# Mutational analysis of a minibinder against an ABM domain-containing protein

Target, an ABM domain-containing protein: MNTFDPAKLGAAQDDLREFNRIHAAQAGFIGSITVDLGGGREFVMNVWQSAEDADAGMSVLGPHVGRLLSPLMAAASEFIGAGPVVDTDFAPTRQS

Starting binder, the initial reference: SNPPYVQFTASGMNKEEKIEAAKAMIKYLESKLEYLKKTGTGSPEKKKLIRLLIKAAKAQLKKIQAS

Predicted starting complex, target first:
């Protein structure tokens, strides 16, 4: 019979919070929208100000996935798409 | 100078579940945009960003449906 260890659960939650904090701190990260279907099933859109910021953020986050998330994950997240989002209707709007 | 960039990931989902989730995301974004318009809240840039995110989510849904 396995014994549940609250300290191990808390540490896993701390690691997830640390990863999310690093992710949210990346330059140009705007935010994410998550649809949670339960049972660890999540569909996520991450939003960045530019492809350059997204690429730089992924380079920083990559090592942290192995350190903080991989030991916690029962199934790997599947990358399903990415791309620029362009408004082609008008000239660019600028705001300082 | 570059346009906004989005990344989509899914965890533990089959094709039908990805379709369901993408549709829910679109509905959420459309509802959020409608609320901002109705209440007169949200900057023009925020409303424009949400419109772009809806477009991106719809494009992703089409890709999932085609896969």
């Amino acid at each position: 019979m396995n014994t549940f260890d609250p300290a191990k659960l808390g540490a896993a939650q701390d690691d997830l919070r640390e990863f999310n904090r690093i992710h949210a701190a990346q330059a140009g990260f705007i935010g994410s929208i998550t649809v949670d279907l339960g049972g660890g099933r999540e569909f996520v859109m991450n939003v960045w100000q530019s492809a350059e910021d997204a690429d730089a953020g992924m380079s920083v986050l990559g090592p942290h996935v192995g350190r903080l998330l991989s030991p916690l994950m029962a199934a790997a997240s599947e990358f399903i798409g990415a791309g620029p989002v362009v408004d082609t209707d008008f000239a660019p709007t600028r705001q300082s | 100078s570059n346009p906004p960039y989005v990344q989509f990931t899914a965890s533990g989902m089959n094709k039908e579940e990805k379709i369901e989730a993408a549709k829910a995301m679109i509905k959420y974004l459309e509802s959020k945009l409608e609320y901002l318009k109705k209440t007169g809240t949200g900057s023009p840039e925020k409303k424009k960003l949400i419109r772009l995110l809806i477009k991106a989510a719809k494009a992703q849904l089409k890709k999932i449906q085609a896969s």

All structures and binding effects were computed with a model rather than measured.

Step 1. N2E+L29Y+A56I altered binder loop residue Asn2, which touched target Ser50, and helix residues Leu29 and Ala56, which lay against target Ile33 and Val85. The result was a large predicted loss, with no reliable binding pose. The larger helix side chains may have crowded the interface, but no mutation was isolated.

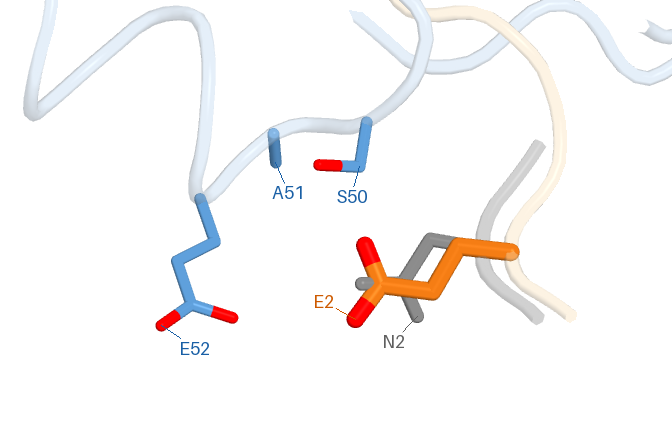
N2E near target Ser50, Ala51 and Glu52, with the old side chain gray, the new one orange and target residues blue. The close-ups each come from a single predicted structure, whose polar contacts are dashed; the text goes by what most predictions agree on, which may be fewer bonds.

Step 2. E17D shortened a residue in the binder's first helix that formed a salt bridge with target Arg41. Predicted binding was essentially unchanged. Asp17 kept the bridge and, like binder Glu20, now touched target Leu37. Either acid apparently reached the arginine.

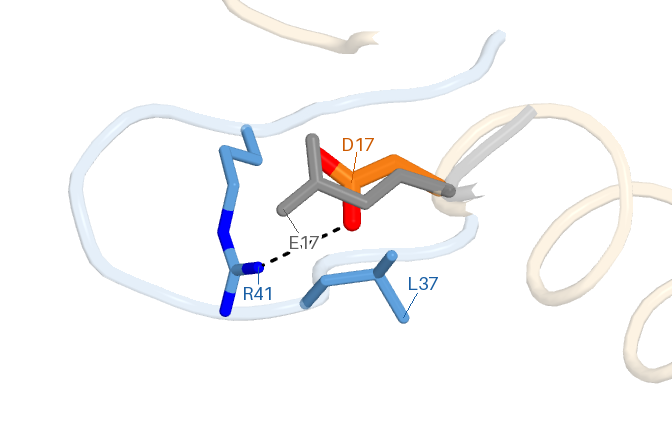
E17D with target Leu37 and Arg41.

Step 3. S11I+L52S+A56L replaced strand residue Ser11, backbone-bonded to target Glu42, and two residues of the second helix: Leu52, against target Val85 and Asp87, and Ala56, against Val85. The combination was predicted to be neutral. Ile11 added contact with target Ser77, Leu56 stayed on Val85, and Ser52 only grazed the target. Small gains and losses may have cancelled.

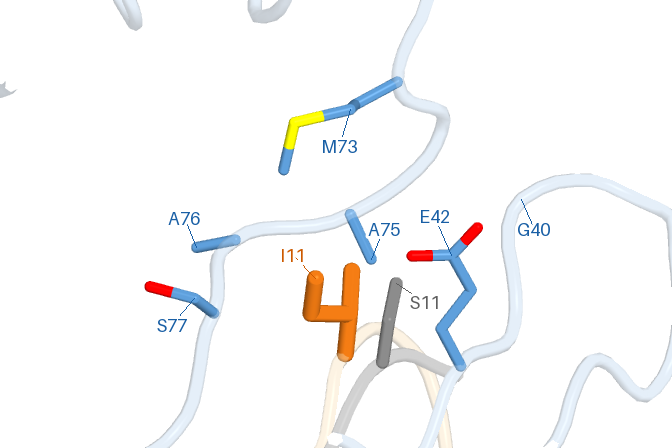
S11I with target Glu42, Met73, Ala76 and Ser77.

Step 4. F8L+A10M+L49V changed binder Phe8, which lay against target Phe43 and Met45 and backbone-bonded to Ile80 and Gly81; Ala10, which met target Glu78 and Ile80; and Leu49, which brushed target Ile30 and Val47. The set was expected to hurt severely, and no dependable complex emerged. Losing the aromatic ring or crowding position 10 could have disturbed the strand.

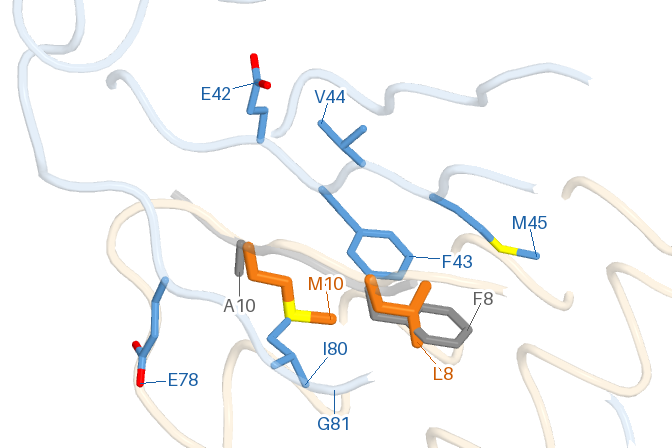
F8L and A10M with target Phe43, Met45, Glu78 and Ile80.

Step 5. S11I alone replaced the serine whose backbone paired with target Glu42. No appreciable change was predicted. Ile11 kept that pairing and reached target Met73 and Ser77, while binder Ala56 lost contact with target Val85. The extra packing seemed insufficient by itself.

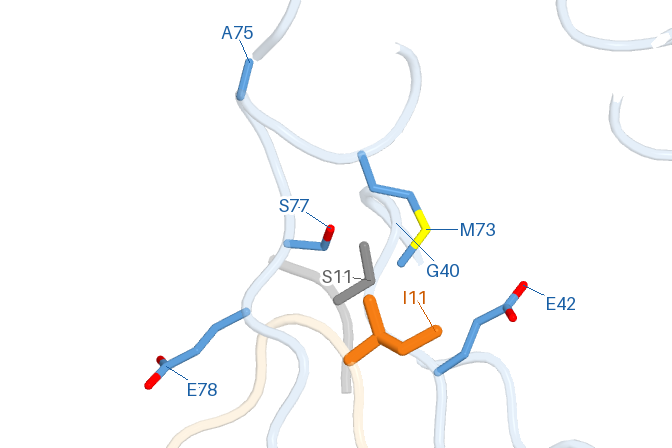
S11I with target Glu42, Met73 and Ser77.

Step 6. P3Q+A21L+Y28H mutated binder Pro3, against target Pro84 and Val86; Ala21, against Val35 and Phe43; and Tyr28, against Ile33. A large predicted loss followed, leaving the pose uncertain. Leucine may not have fitted where alanine brought the helix close to the target's sheet, although the other mutations could have contributed.

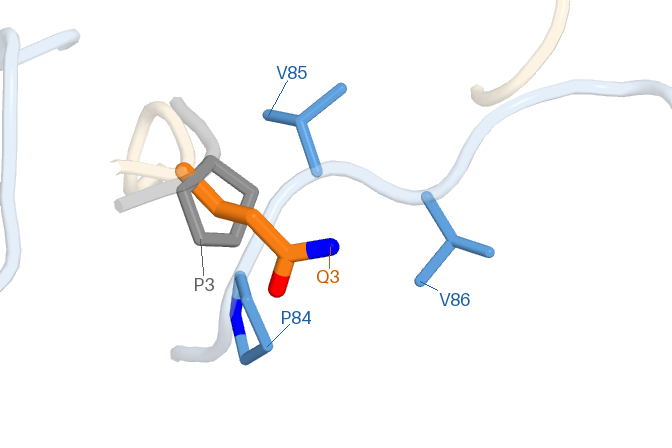
P3Q with target Pro84, Val85 and Val86.

Step 7. T9W enlarged a strand residue that backbone-bonded to target Val44 and touched Phe79. It was expected neither to help nor to hurt. Trp9 retained both interactions and extended to target Met58, Ser77 and Glu78. The contacts did not explain why this broader coverage brought no benefit.

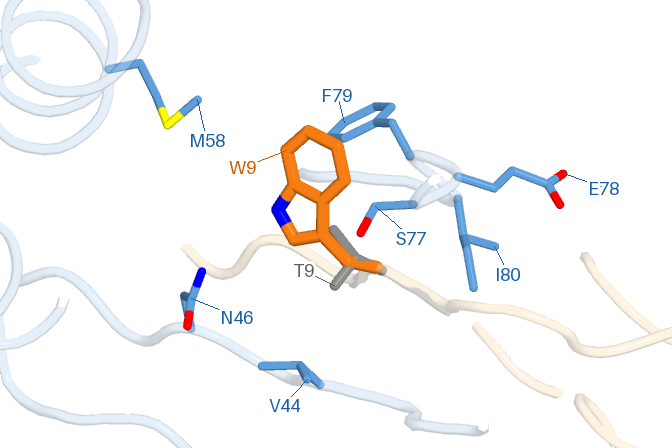
T9W with target Val44, Met58, Ser77, Glu78 and Phe79.

Step 8. Q60I replaced a glutamine in the second helix that hydrogen-bonded to the backbone of target Ile80. This produced a predicted gain, and the variant became the reference. Ile60 rested against target Ile80 and Gly81, and binder Ile64 also reached Ile80, while binder Phe8 lost its packing on Ile80 and Gly81. Covering this nonpolar patch was probably worth more than the hydrogen bond.

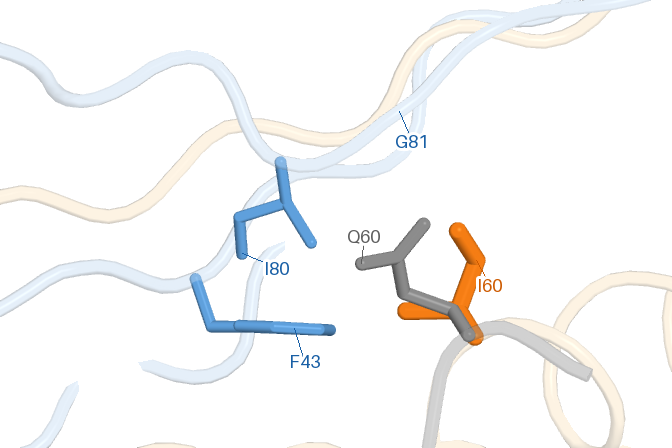
Q60I with target Phe43, Ile80 and Gly81.

Step 9. Y5G+S11N+L52Q, made on the Q60I reference, changed binder Tyr5, which covered target Ser50, Ala51, Ala54 and Ala82 to Pro84. It also changed Ser11, paired with target Glu42, and Leu52, against Val85 and Asp87. The mutations were expected to hurt. Gly5 kept only the backbone bond to target Trp48, Asn11 hydrogen-bonded to Ser77, and Gln52 still touched Val85. Removal of the tyrosine ring was a plausible cause, though not tested alone.

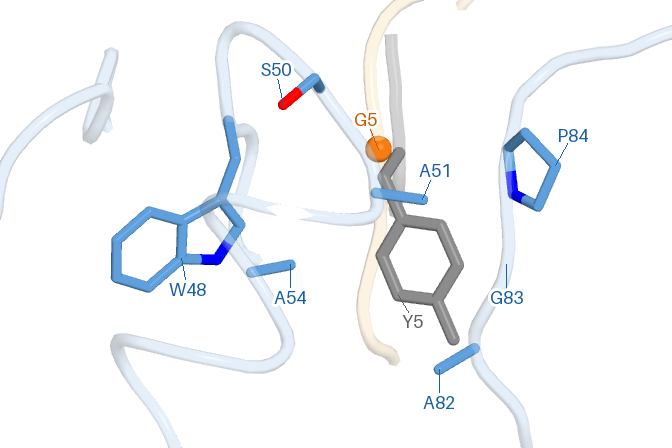
Y5G with target Trp48, Ser50, Ala51, Ala54 and Pro84.

Step 10. V6F+S11D+A22Y replaced binder Val6, nestled among target Met45, Val47 and Val85; Ser11, paired with Glu42; and Ala22, against Phe43. The predicted loss was large, and the binder could not be placed reliably. The aromatic rings may have overfilled tight spaces, and Asp11 may have been repelled by nearby target glutamates.

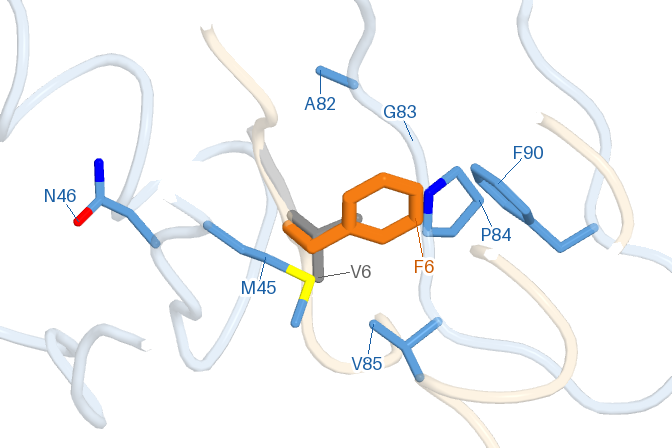
V6F with target Met45, Gly83, Pro84 and Val85.

Step 11. V6Y+A22Y+L52M changed the same Val6 and Ala22, along with binder Leu52 beside target Val85 and Asp87. This set was also expected to hurt greatly and gave no credible pose. Since Ser11 was retained, the bulky rings common to steps 10 and 11 were the likelier problem, but positions 6 and 22 could not be separated.

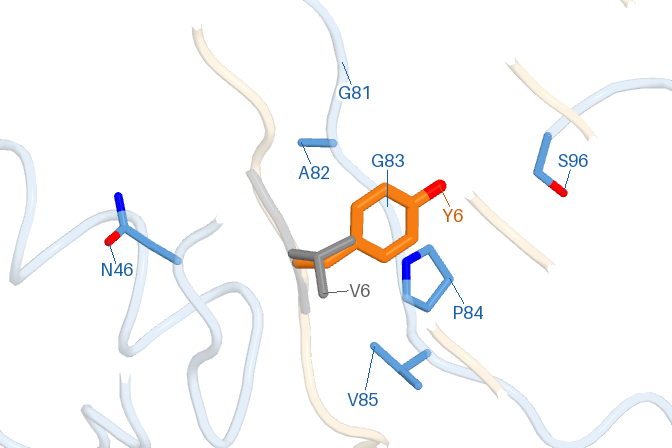
V6Y with target Asn46, Gly83, Pro84 and Val85.

Step 12. T9W was applied to the Q60I reference, in which Thr9 only backbone-bonded to target Val44. The prediction barely moved. Trp9 added packing on target Glu78 and Phe79, which again appeared insufficient alone.

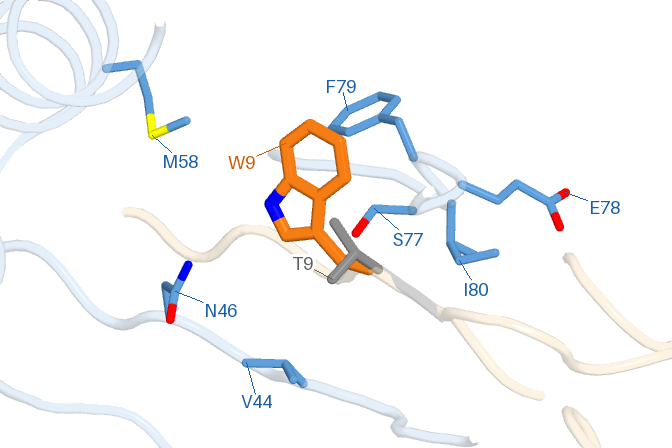
T9W with target Val44, Glu78 and Phe79.

Step 13. T9W+S11I+E17D combined mutations at binder Thr9 and Ser11, backbone-paired with target Val44 and Glu42, and at Glu17, which touched Leu37 and bridged to Arg41. Together they gave a predicted gain, and all were carried into the new reference. Trp9 lay on target Glu78 and Phe79, Ile11 lay on Glu42, Met73, Ala76 and Ser77, and Asp17 preserved the glutamate's contacts. Each had been neutral alone, though S11I and E17D only on the starting binder. Small contributions may have accumulated, and no single mutation could be credited.

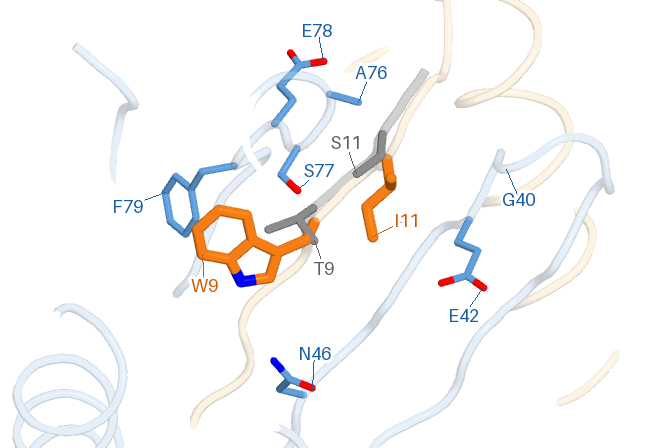
T9W and S11I with target Glu42, Ala76, Ser77, Glu78 and Phe79.

Step 14. A10G+M25Q+I64Y altered binder Ala10, against target Ile80; Met25, spanning Ile33, Val35, Phe43 and Met45; and Ile64, against Phe43 and Ile80. A large loss was predicted, without a trustworthy pose. A polar amide on a hydrophobic surface, a more flexible strand or a bulkier residue 64 could each have been responsible.

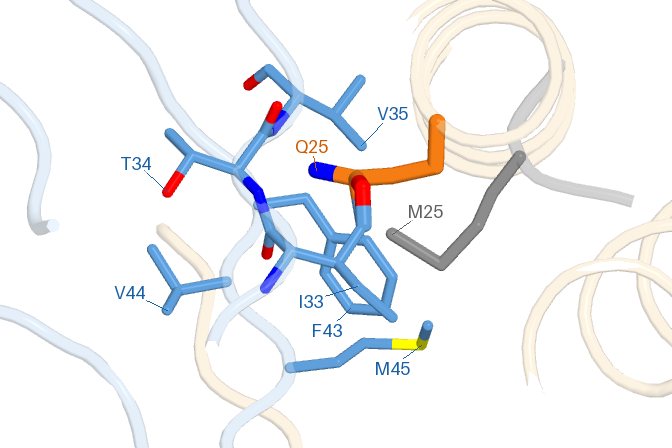
M25Q with target Ile33, Val35, Phe43 and Met45.

Step 15. P3S replaced the binder's loop proline resting on target Pro84 and Val86. The predicted effect was negligible. Ser3 only skimmed these residues and their neighbors, suggesting that the proline's packing contributed little.

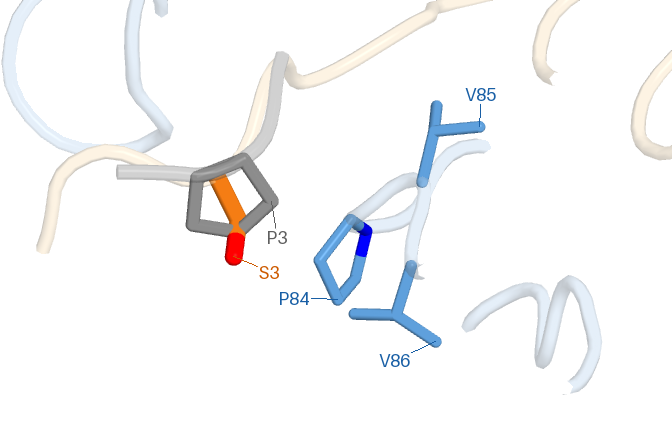
P3S with target Pro84, Val85 and Val86.

Step 16. Q7E charged a strand residue that backbone-bonded to target Asn46, hydrogen-bonded to Trp48 and lay against Trp48, Met58 and Ala82. Predicted binding held steady. Glu7 kept the hydrogen bonds while its packing shifted to target Asn46. Both amide and carboxylate can accept a hydrogen bond from tryptophan, which may explain the tolerance.

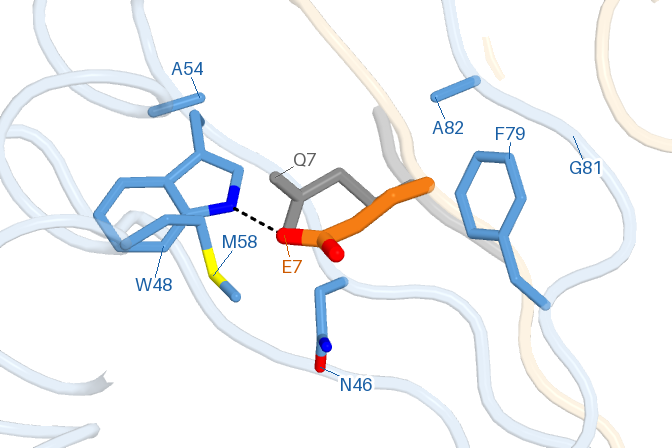
Q7E with target Asn46, Trp48, Met58 and Ala82.

Step 17. M13V shortened a binder loop residue that stretched across target Leu37, Arg41, Glu42 and Phe43. The outcome was a predicted loss. Val13 reached only Leu37 and Arg41, and binder Asp17 and Glu20 lost contact with target Leu37. Valine was probably too short to fill the space that methionine occupied.

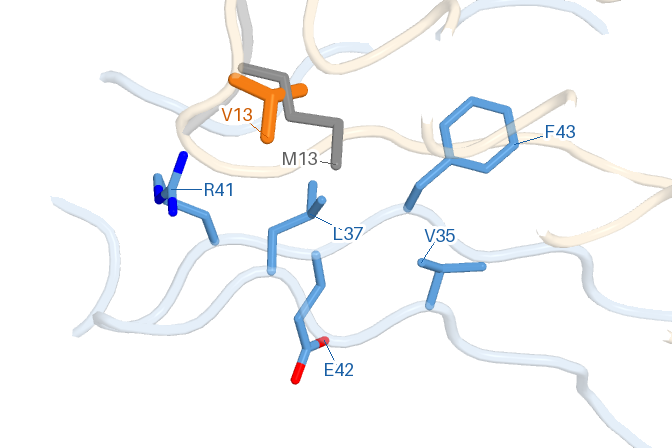
M13V with target Leu37, Arg41, Glu42 and Phe43.

Step 18. K18I replaced a lysine in the first helix that formed a salt bridge with target Glu78. The mutation was expected to hurt. Ile18 touched target Phe43 instead, while binder Ile64 lost Phe43, Ile60 lost target Gly81 and Ile11 lost target Ala76. The new nonpolar contact apparently did not offset the missing charge pair and looser packing.

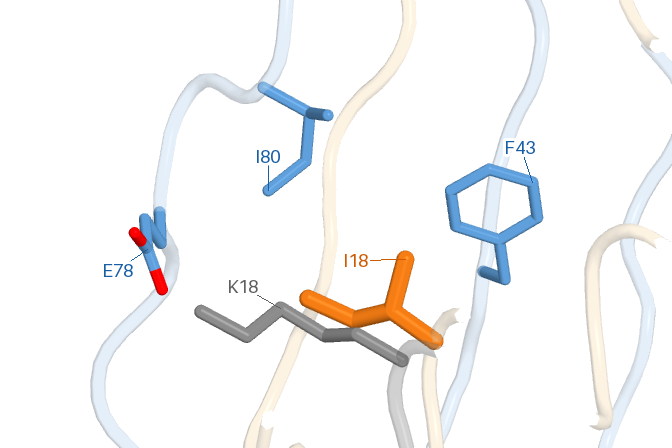
K18I with target Phe43, Glu78 and Ile80.

The best design was the step 13 reference, T9W+S11I+E17D+Q60I. It had a confidently modelled interface and a large predicted gain over the starting binder.

Final binder: SNPPYVQFWAIGMNKEDKIEAAKAMIKYLESKLEYLKKTGTGSPEKKKLIRLLIKAAKAILKKIQAS

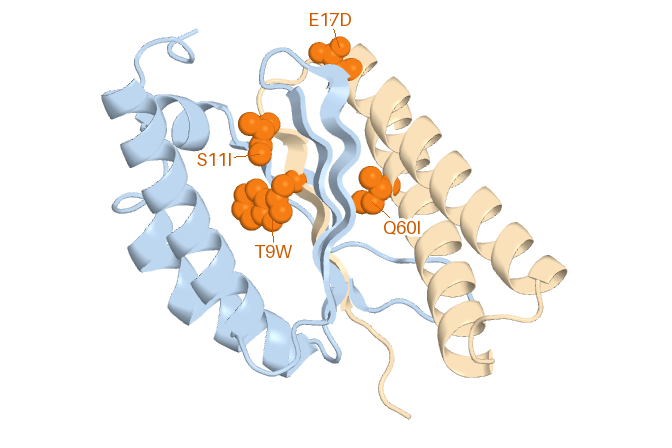
The final complex, with the target pale blue, the binder pale orange and the side chains that differ from the start shown as orange spheres.

Overall, the predictions favored a binder strand, residues 5 to 11, whose backbone paired with target Glu42 to Trp48 on one side and Glu78 to Gly83 on the other. Hydrophobic helix residues covered the adjoining sheet. Single mutations supported a nonpolar residue 60 against target Ile80, a long methionine at 13 reaching target Phe43, and a positive residue 18 opposite target Glu78. Trp9 and Ile11 were favored as a set with Asp17, which kept the bridge to target Arg41. Position 3 tolerated serine and position 7 glutamate.

Combined mutations gave less certain guidance. They favored keeping the binder's aromatic Tyr5 and Phe8, hydrophobic Met25, and compact Val6, Ala10, Ala21 and Ala22. The changes to avoid, according to the predictions, were adding bulk at those compact positions, placing polar groups on the target's Ile33, Val35, Phe43 and Met45 surface, shortening binder Met13 and removing the charge of binder Lys18.